The chemical problem at this site was one of mixed company. The target was a WYL domain-containing protein from Pseudomonadota, and the surface to be covered had small alanines and greasy leucines on its helices, with arginines close by. A binder had to bury oily side chains against the first group while giving the positive charges something to pair with. The binder here was an 80-residue minibinder, changed by one or two swaps at a time, each tried on the running best. Every structure and every verdict below is a structure prediction model's computed view of the interface, not a laboratory measurement.

Target sequence: MKPADFHIGLEFVAGAGFRWRCTDVGSRTILAIRLDRNDTNWYQGPPYIAKEVVFDEHDLARCHPTNADALSAAATERQTSAHPGYSSAALTHMLKVRRAHAYPYPGVLRFDRRRTDGEILHPFAGRQEEGEWVVELYLPFQDAYEVMTERDFIALPRATSADLRSRAVTQNTRR

Starting binder sequence: GDLSSEEILEILEDFEVDPKFEVGDDFVITIMGNYIVVIPKDKSDVVKVRLSDPLEELLKRVEEKYSKEDAEKIKKALNQ

Computed backbone of the complex, before any changes:
């Protein structure tokens, strides 16, 4: 969805499958409150008791009118995506590593990024090493793990669908 | 390897891999790898279908594995 698809009071589904209500519409973003309580008085405002959360262009791309719409869109994306997915072993390992360290900057972990050699980097955790933050990375096309300083990681461009397709082509063209 | 319902829920809680939504107090529905997965909160075995399968097939397998009542709960939740 895009900001033009919203109005104050519109209910929708986002991210982790929660229902939300739009509370404000900006030019690039919207505000919304999460609908997780049965008490209608909880959602009165403005000002709201419920925390207004900012949805940027990345969040809005994951917004849908219904749960079925959200699930169908995700299923279609998975079937048409060049991304190799995540094995159960990879998910289990990434979960274990993330829980082992407190990382205070979840925004760094929001985006896969493209390395200069075309490799796709999935950030899943962060830890301190000698007074500097490092980001733990999964490489979905190699089924491998690396680390990079937070500083170097955030300087990389965000991975696009085109970047995924380009990387997938080179997976089979090594000669 | 099959993951237990508890292990799957821990993964989903710590990783926002794909959309997930709750069906009352009974189930979570999400995508894991190449599957759409229904995860019971009571730690029963999961129901899954391939991403290419119609949602009607998911509801059929939920009915066969759990109950017709559970399938209707999930169908209602999908339309919200």
């Amino acid at each position: 969805m895009k900001p033009a698809d919203f109005h104050i009071g519109l209910e929708f589904v986002a991210g982790a499958g929660f229902r939300w209500r739009c509370t404000d519409v900006g030019s690039r973003t919207i505000l919304a409150i999460r609908l997780d309580r049965n008490d209608t008085n909880w959602y009165q405002g403005p000002p709201y008791i419920a925390k207004e959360v900012v949805f940027d262009e990345h969040d809005l791309a994951r917004c849908h009118p219904t749960n079925a719409d959200a699930l169908s869109a995700a299923a279609t994306e998975r079937q048409t995506s060049a991304h190799p997915g995540y094995s159960s072993a990879a998910l289990t390992h990434m979960l274990k590593v993330r829980r082992a360290h407190a990382y205070p900057y979840p925004g760094v972990l929001r985006f896969d990024r493209r390395r200069t050699d075309g490799e796709i980097l999935h950030p899943f955790a962060g830890r301190q090493e000698e007074g500097e933050w490092v980001v733990e990375l999964y490489l979905p096309f190699q089924d491998a793990y690396e680390v990079m300083t937070e500083r170097d990681f955030i300087a990389l461009p965000r991975a696009t669908s085109a970047d995924l397709r380009s990387r997938a082509v080179t997976q089979n063209t090594r000669r | 390897g099959d993951l237990s319902s508890e292990e799957i829920l821990e993964i989903l809680e710590d990783f926002e891999v794909d959309p997930k939504f709750e069906v009352g107090d009974d189930f979570v529905i999400t995508i894991m790898g190449n599957y759409i997965v229904v995860i019971p909160k009571d730690k029963s075995d999961v129901v899954k279908v391939r991403l290419s399968d119609p949602l009607e097939e998911l509801l059929k397998r939920v009915e066969e594995k759990y109950s017709k009542e559970d399938a209707e709960k999930i169908k209602k939740a999908l339309n919200q």

In the starting design, binder I11 and F15 on helix 1 packed against target L91, L95, M94 and F124. Binder F21, I31, I36 and L51 covered target N67, L71, A74 and A75, with L51 also reaching R78 and Q79. Binder D18 formed a salt bridge with target R78. At the binder's C-terminal end, A77, L78 and Q80 made backbone hydrogen bonds to target N67 and A68.

The first design combined F21Q and A77S. On the binder's first strand, F21 packed on target N67; on helix 3, A77 gave N67 a backbone hydrogen bond. The pair was expected to be a weaker binder, so the start remained the running best. The model settled on no reliable placement for either new side chain. A polar amide may have been a poor replacement for F21's greasy ring, though A77S could have contributed.

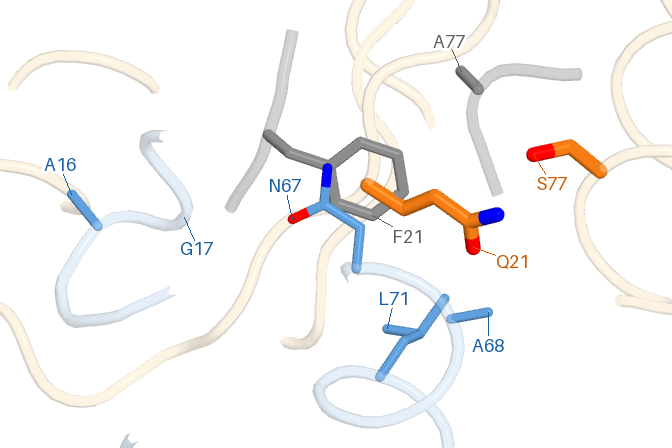
Close-up of F21Q and A77S, old side chains gray and new ones orange, with target A16, G17, N67, A68 and L71 in blue. In every panel, a dashed line is a polar contact in that particular model; the text goes by what most predictions agree on, which may be fewer bonds.

The next design paired F21Y with Q80S. F21 still packed on target N67, and Q80, in the C-terminal loop, shared a backbone-to-backbone hydrogen bond with the same residue. This design was predicted to be deleterious and was not carried forward. Neither new residue was placed with confidence, so the contacts could not say which swap did the harm.

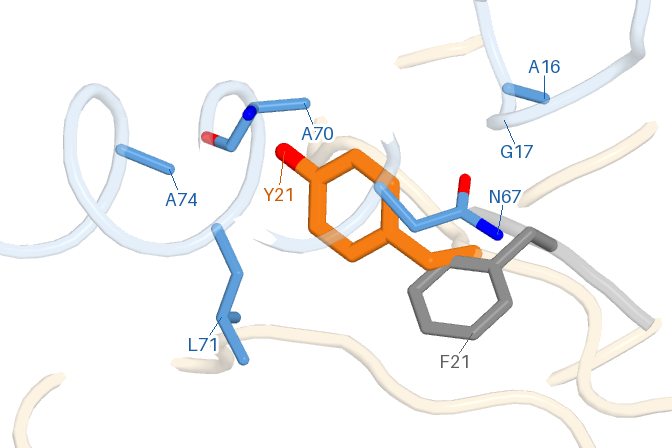
Close-up of F21Y, with target A16, G17, N67, A70, L71 and A74 drawn.

Then came G33D alone. G33 sat in a binder loop and gave target R78 a backbone hydrogen bond. By the model, the new design was more likely to bind, and D33 entered the running best. The backbone bond survived, while binder F15 lost its packing on target F124. The likely gain was a negative charge near the positive R78, although no salt bridge was seen.

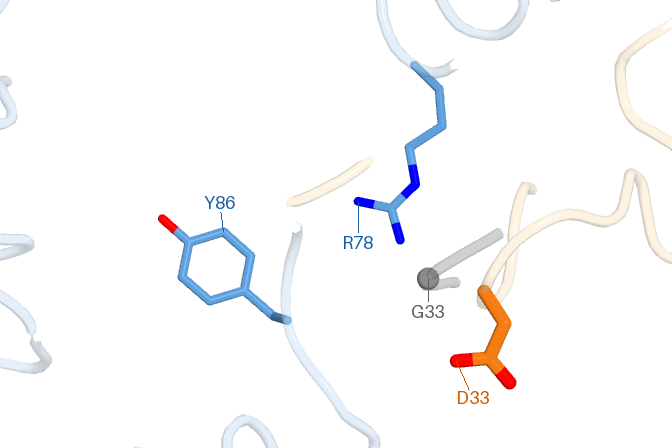
Close-up of G33D, with target R78 and Y86 drawn.

D14W and L51Y followed together. D14, on helix 1, packed on target L95, made a backbone hydrogen bond to R98 and formed a salt bridge with R99. L51, in a loop, packed on target A75, R78 and Q79. The model expected a weaker binder, and both swaps were dropped. Neither new side chain had a dependable position. Tryptophan has no negative charge to offer R99, which may have been part of the cost.

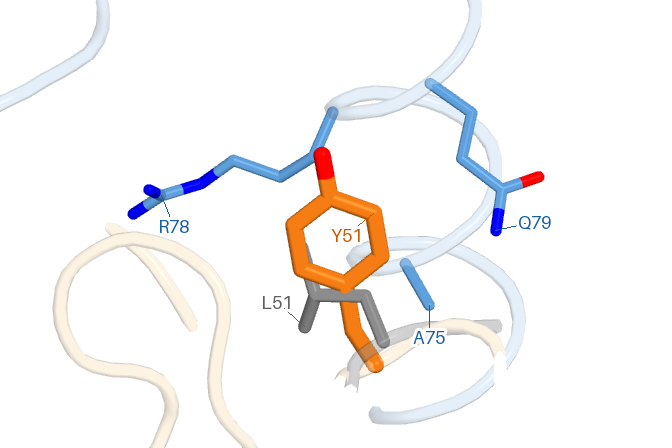
Close-up of L51Y, with target A75, R78 and Q79 drawn.

F21Y returned, this time with N34I. In the running best, F21 packed on target G17 and N67, while N34, in a loop, only grazed R78. The combination was predicted to be strongly deleterious, and the running best stood. Both new side chains were left without a trustworthy pose. Isoleucine put a greasy group near a charged arginine, a plausible part of the penalty, but the two swaps were not separated.

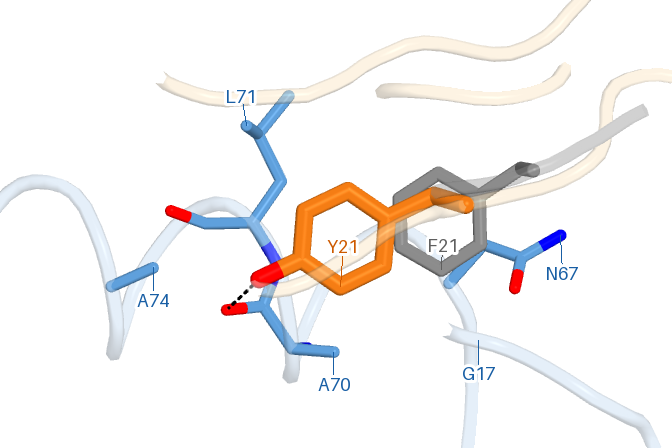
Close-up of F21Y, with target G17, N67, A70, L71 and A74 drawn.

V17F and I36A were tried next. V17, in the loop after helix 1, packed on target Y86; I36, on strand 3, packed on target L71. This design was far less likely to bind, by the model, and neither swap was kept. Again the new side chains could not be placed confidently. Alanine is much smaller than isoleucine, so lost greasy cover over L71 may have mattered, with the bulkier F17 a possible second cause.

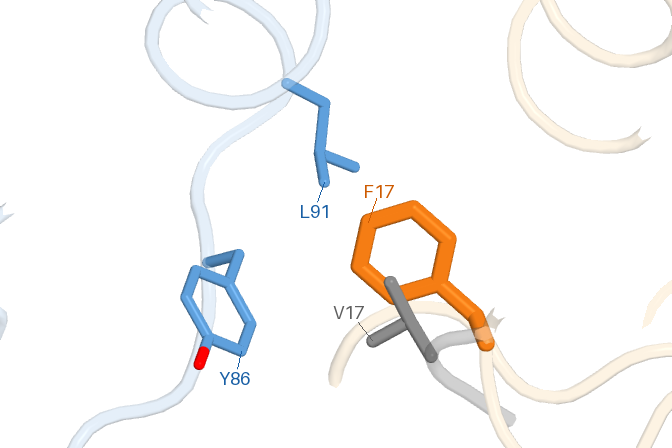
Close-up of V17F, with target Y86 and L91 drawn.

D14E came with K20F. D14 touched target L95, R98 and R99 as before, and K20, in a loop, packed on target A16 and shared a backbone-to-backbone hydrogen bond with G17. The design was expected to be a stronger binder, and both swaps joined the running best. E14 kept the salt bridge with R99 and the backbone bond to R98, and added packing on R99. F20 held the same contacts as K20. The longer acid may have reached the arginines better, but K20F shared the credit.

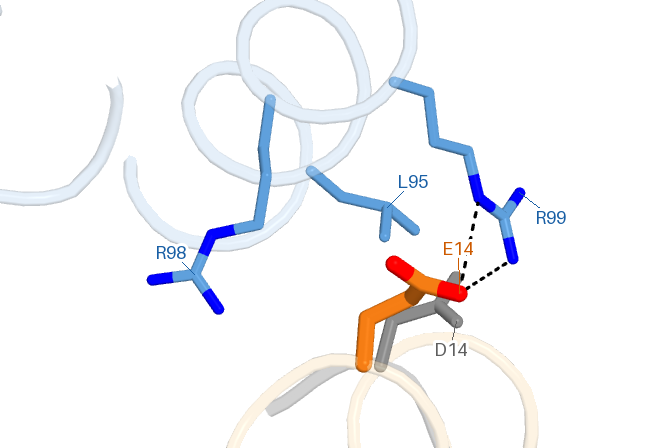
Close-up of D14E, with target L95, R98 and R99 drawn.

E10Q and D18E made the next design. E10, on helix 1, barely met target L95 and R99; D18, in a loop, held a salt bridge with R78. The model saw the pair as neutral, and the running best did not change. Q10 made a hydrogen bond to R99, and E18 kept the salt bridge. With D18E, one acid replaced another, which may be why so little shifted.

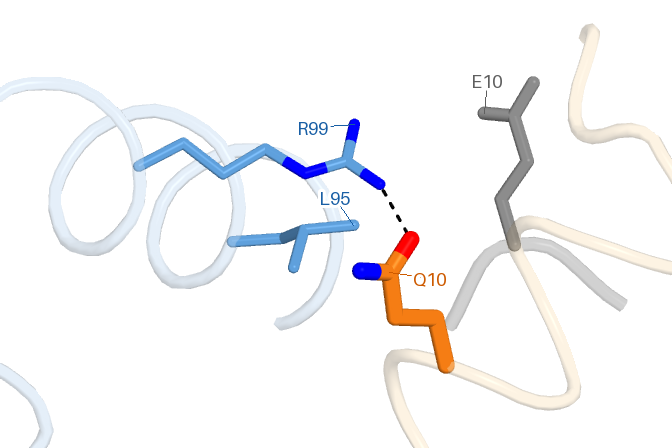
Close-up of E10Q, the old binder laid onto the new pose, with target L95 and R99 drawn.

D18E was then joined with L55F. D18 still bridged to target R78, and L55, on helix 2, packed on target A68. The result was predicted to be beneficial, and both swaps were carried forward. E18 retained the salt bridge, while F55 covered L71 as well as A68. Binder I29 lost its packing on L71, and D33 its backbone bond to R78. The larger aromatic ring probably offered more greasy surface, though the swaps were not tested apart.

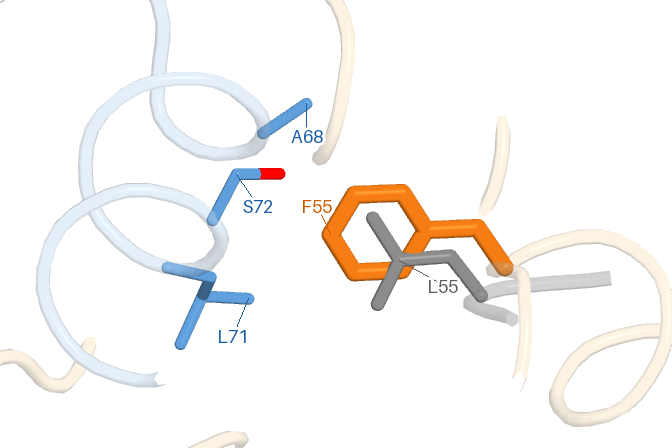
Close-up of L55F, with target A68, L71 and S72 drawn.

F20L and L78M were next. F20 packed on target A16 and kept its backbone bond with G17; L78, on helix 3, packed on A68 and bonded to it backbone to backbone. This design was expected to be a much weaker binder and was set aside. L20 hardly reached A16 or G17. M78 kept its backbone bond and gained packing on N67 and L71, but elsewhere E18 lost its salt bridge with R78 and F55 lost its target contacts. Losing the aromatic ring at position 20 may have loosened that edge.

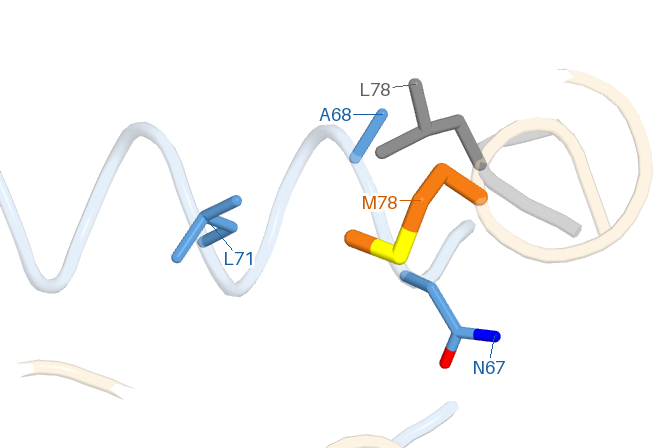
Close-up of L78M, with target N67, A68 and L71 drawn.

The following design carried E14I and D33P. E14 now packed on target L95 and R98, with a backbone hydrogen bond and a salt bridge to R98; D33 only skimmed R78. By the model it was less likely to bind, and the running best held. I14 kept no steady contact with the target, P33 still skimmed R78, and binder I31 lost its packing on L71. An uncharged side chain could not replace the acid's pairing with arginine, a likely contributor.

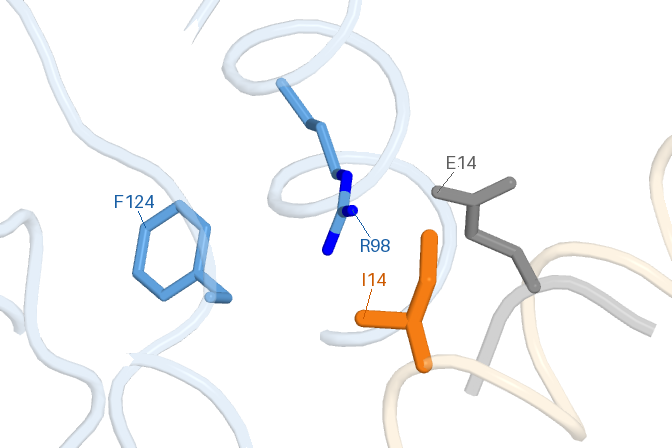
Close-up of E14I, the old binder laid onto the new pose, with target R98 and F124 drawn.

E10Q reappeared, now with V17L. E10 formed a salt bridge with target R99, and V17 packed on Y86 and L91. The design was predicted to be beneficial, so Q10 and L17 entered the running best. Q10 exchanged the salt bridge for a hydrogen bond to R99, and L17 packed on Y86 but no longer on L91. These contacts did not explain the gain.

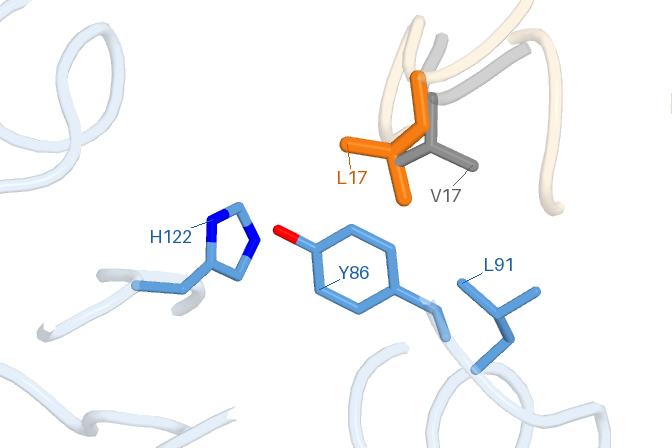
Close-up of V17L, with target Y86, L91 and H122 drawn.

F20Y and F21Y were tried side by side. F20 packed on target A16 and held its backbone bond with G17; F21 packed on N67 and L71. A much weaker binder was expected, and neither tyrosine was kept. Y20 preserved its contacts and Y21 even added G17 and A70, while P19 lost A70 and Q80 lost its backbone bond to R19. Two added hydroxyls may have suited this largely greasy patch poorly.

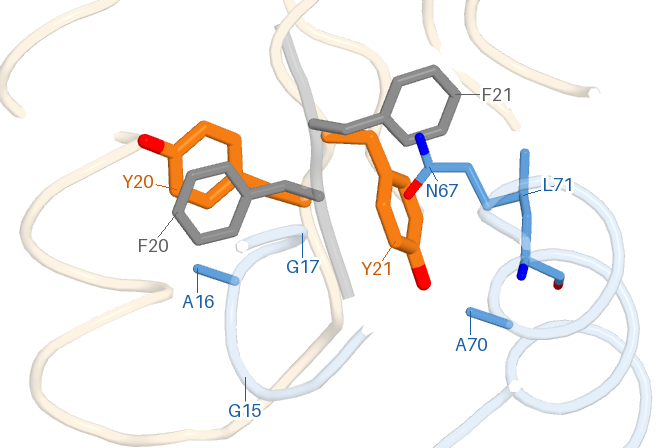
Close-up of F21Y and F20Y, with target G15, A16, G17, N67, A70 and L71 drawn.

E14D and D33M formed the next design. E14 packed on target L95 and R98 and bridged to R98, while D33 lightly touched Y86 and S88. The swaps were predicted to be deleterious together, and the running best remained. D14 kept the backbone bond and packing on R98 but lost the salt bridge and L95. M33 made a backbone bond to R78; L3 gained packing on T92, and Q10 on L95. The shorter acid probably reached less well.

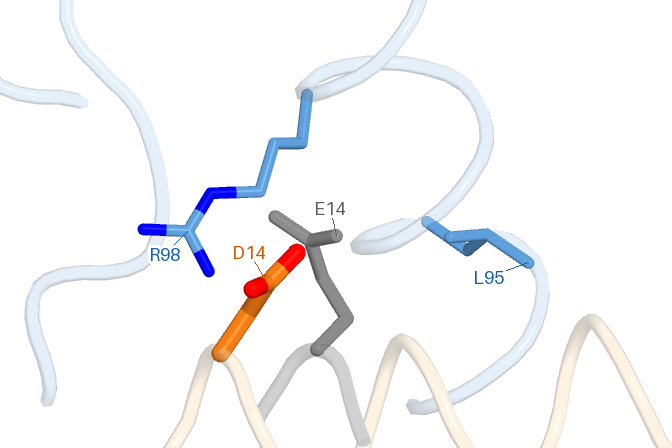
Close-up of E14D, with target L95 and R98 drawn.

Q80H was tested alone. Q80 made backbone hydrogen bonds to target R19 and N67. The model judged the design less likely to bind, and Q80 stayed. H80 kept backbone bonds to both residues and added a side-chain hydrogen bond and packing on R19. More contact did not bring a better prediction here, and the contacts left the reason open.

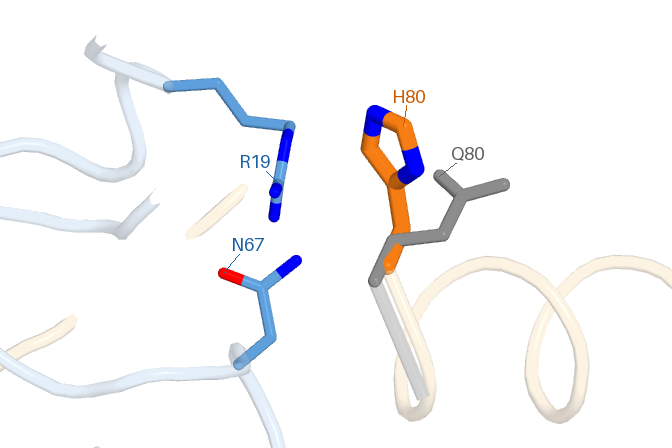
Close-up of Q80H, with target R19 and N67 drawn.

The overall best was therefore the design with E10Q, D14E, V17L, D18E, K20F, G33D and L55F, predicted to be a far stronger binder than the start.

Final binder sequence: GDLSSEEILQILEEFELEPFFEVGDDFVITIMDNYIVVIPKDKSDVVKVRLSDPFEELLKRVEEKYSKEDAEKIKKALNQ

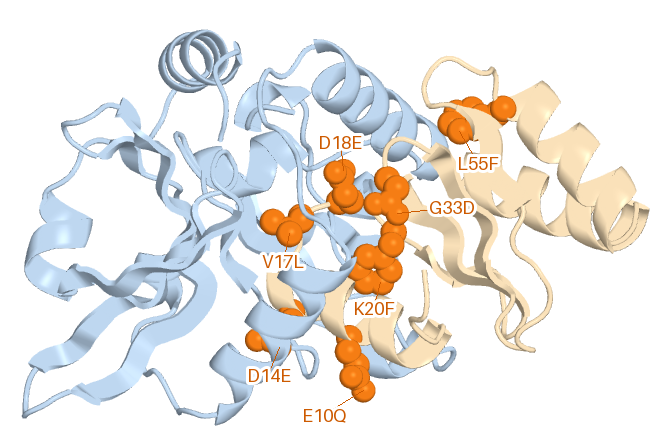
The whole final complex, target pale blue and binder pale orange, with side chains that differ from the start as orange spheres.

What did the predictions favor against this target? At binder position 14, they favored a long acid facing target R98 and R99: tryptophan, isoleucine and the shorter aspartate all fell in designs ranked lower, though always with a partner swap. At position 21, phenylalanine over N67 and L71 outlasted glutamine and tyrosine in every pairing. Phenylalanine also looked best at 20, beside A16, and at 55, over A68 and L71, again with shared credit. Position 17 accepted leucine near Y86, while the design with phenylalanine there fared badly.

Position 33 gave the cleanest gain, with aspartate replacing glycine near R78. At position 80, glutamine was favored over histidine, and it belonged to a C-terminal edge where A77, L78 and Q80 offered backbone hydrogen bonds to N67, A68 and R19. I11, F15, P19 and I31 were never varied, but their packing suggested that greasy side chains belong there. The predictions advised against adding polar groups to the greasy patch around L71, removing the acid that faces the arginines, or counting new contacts as proof of a better binder.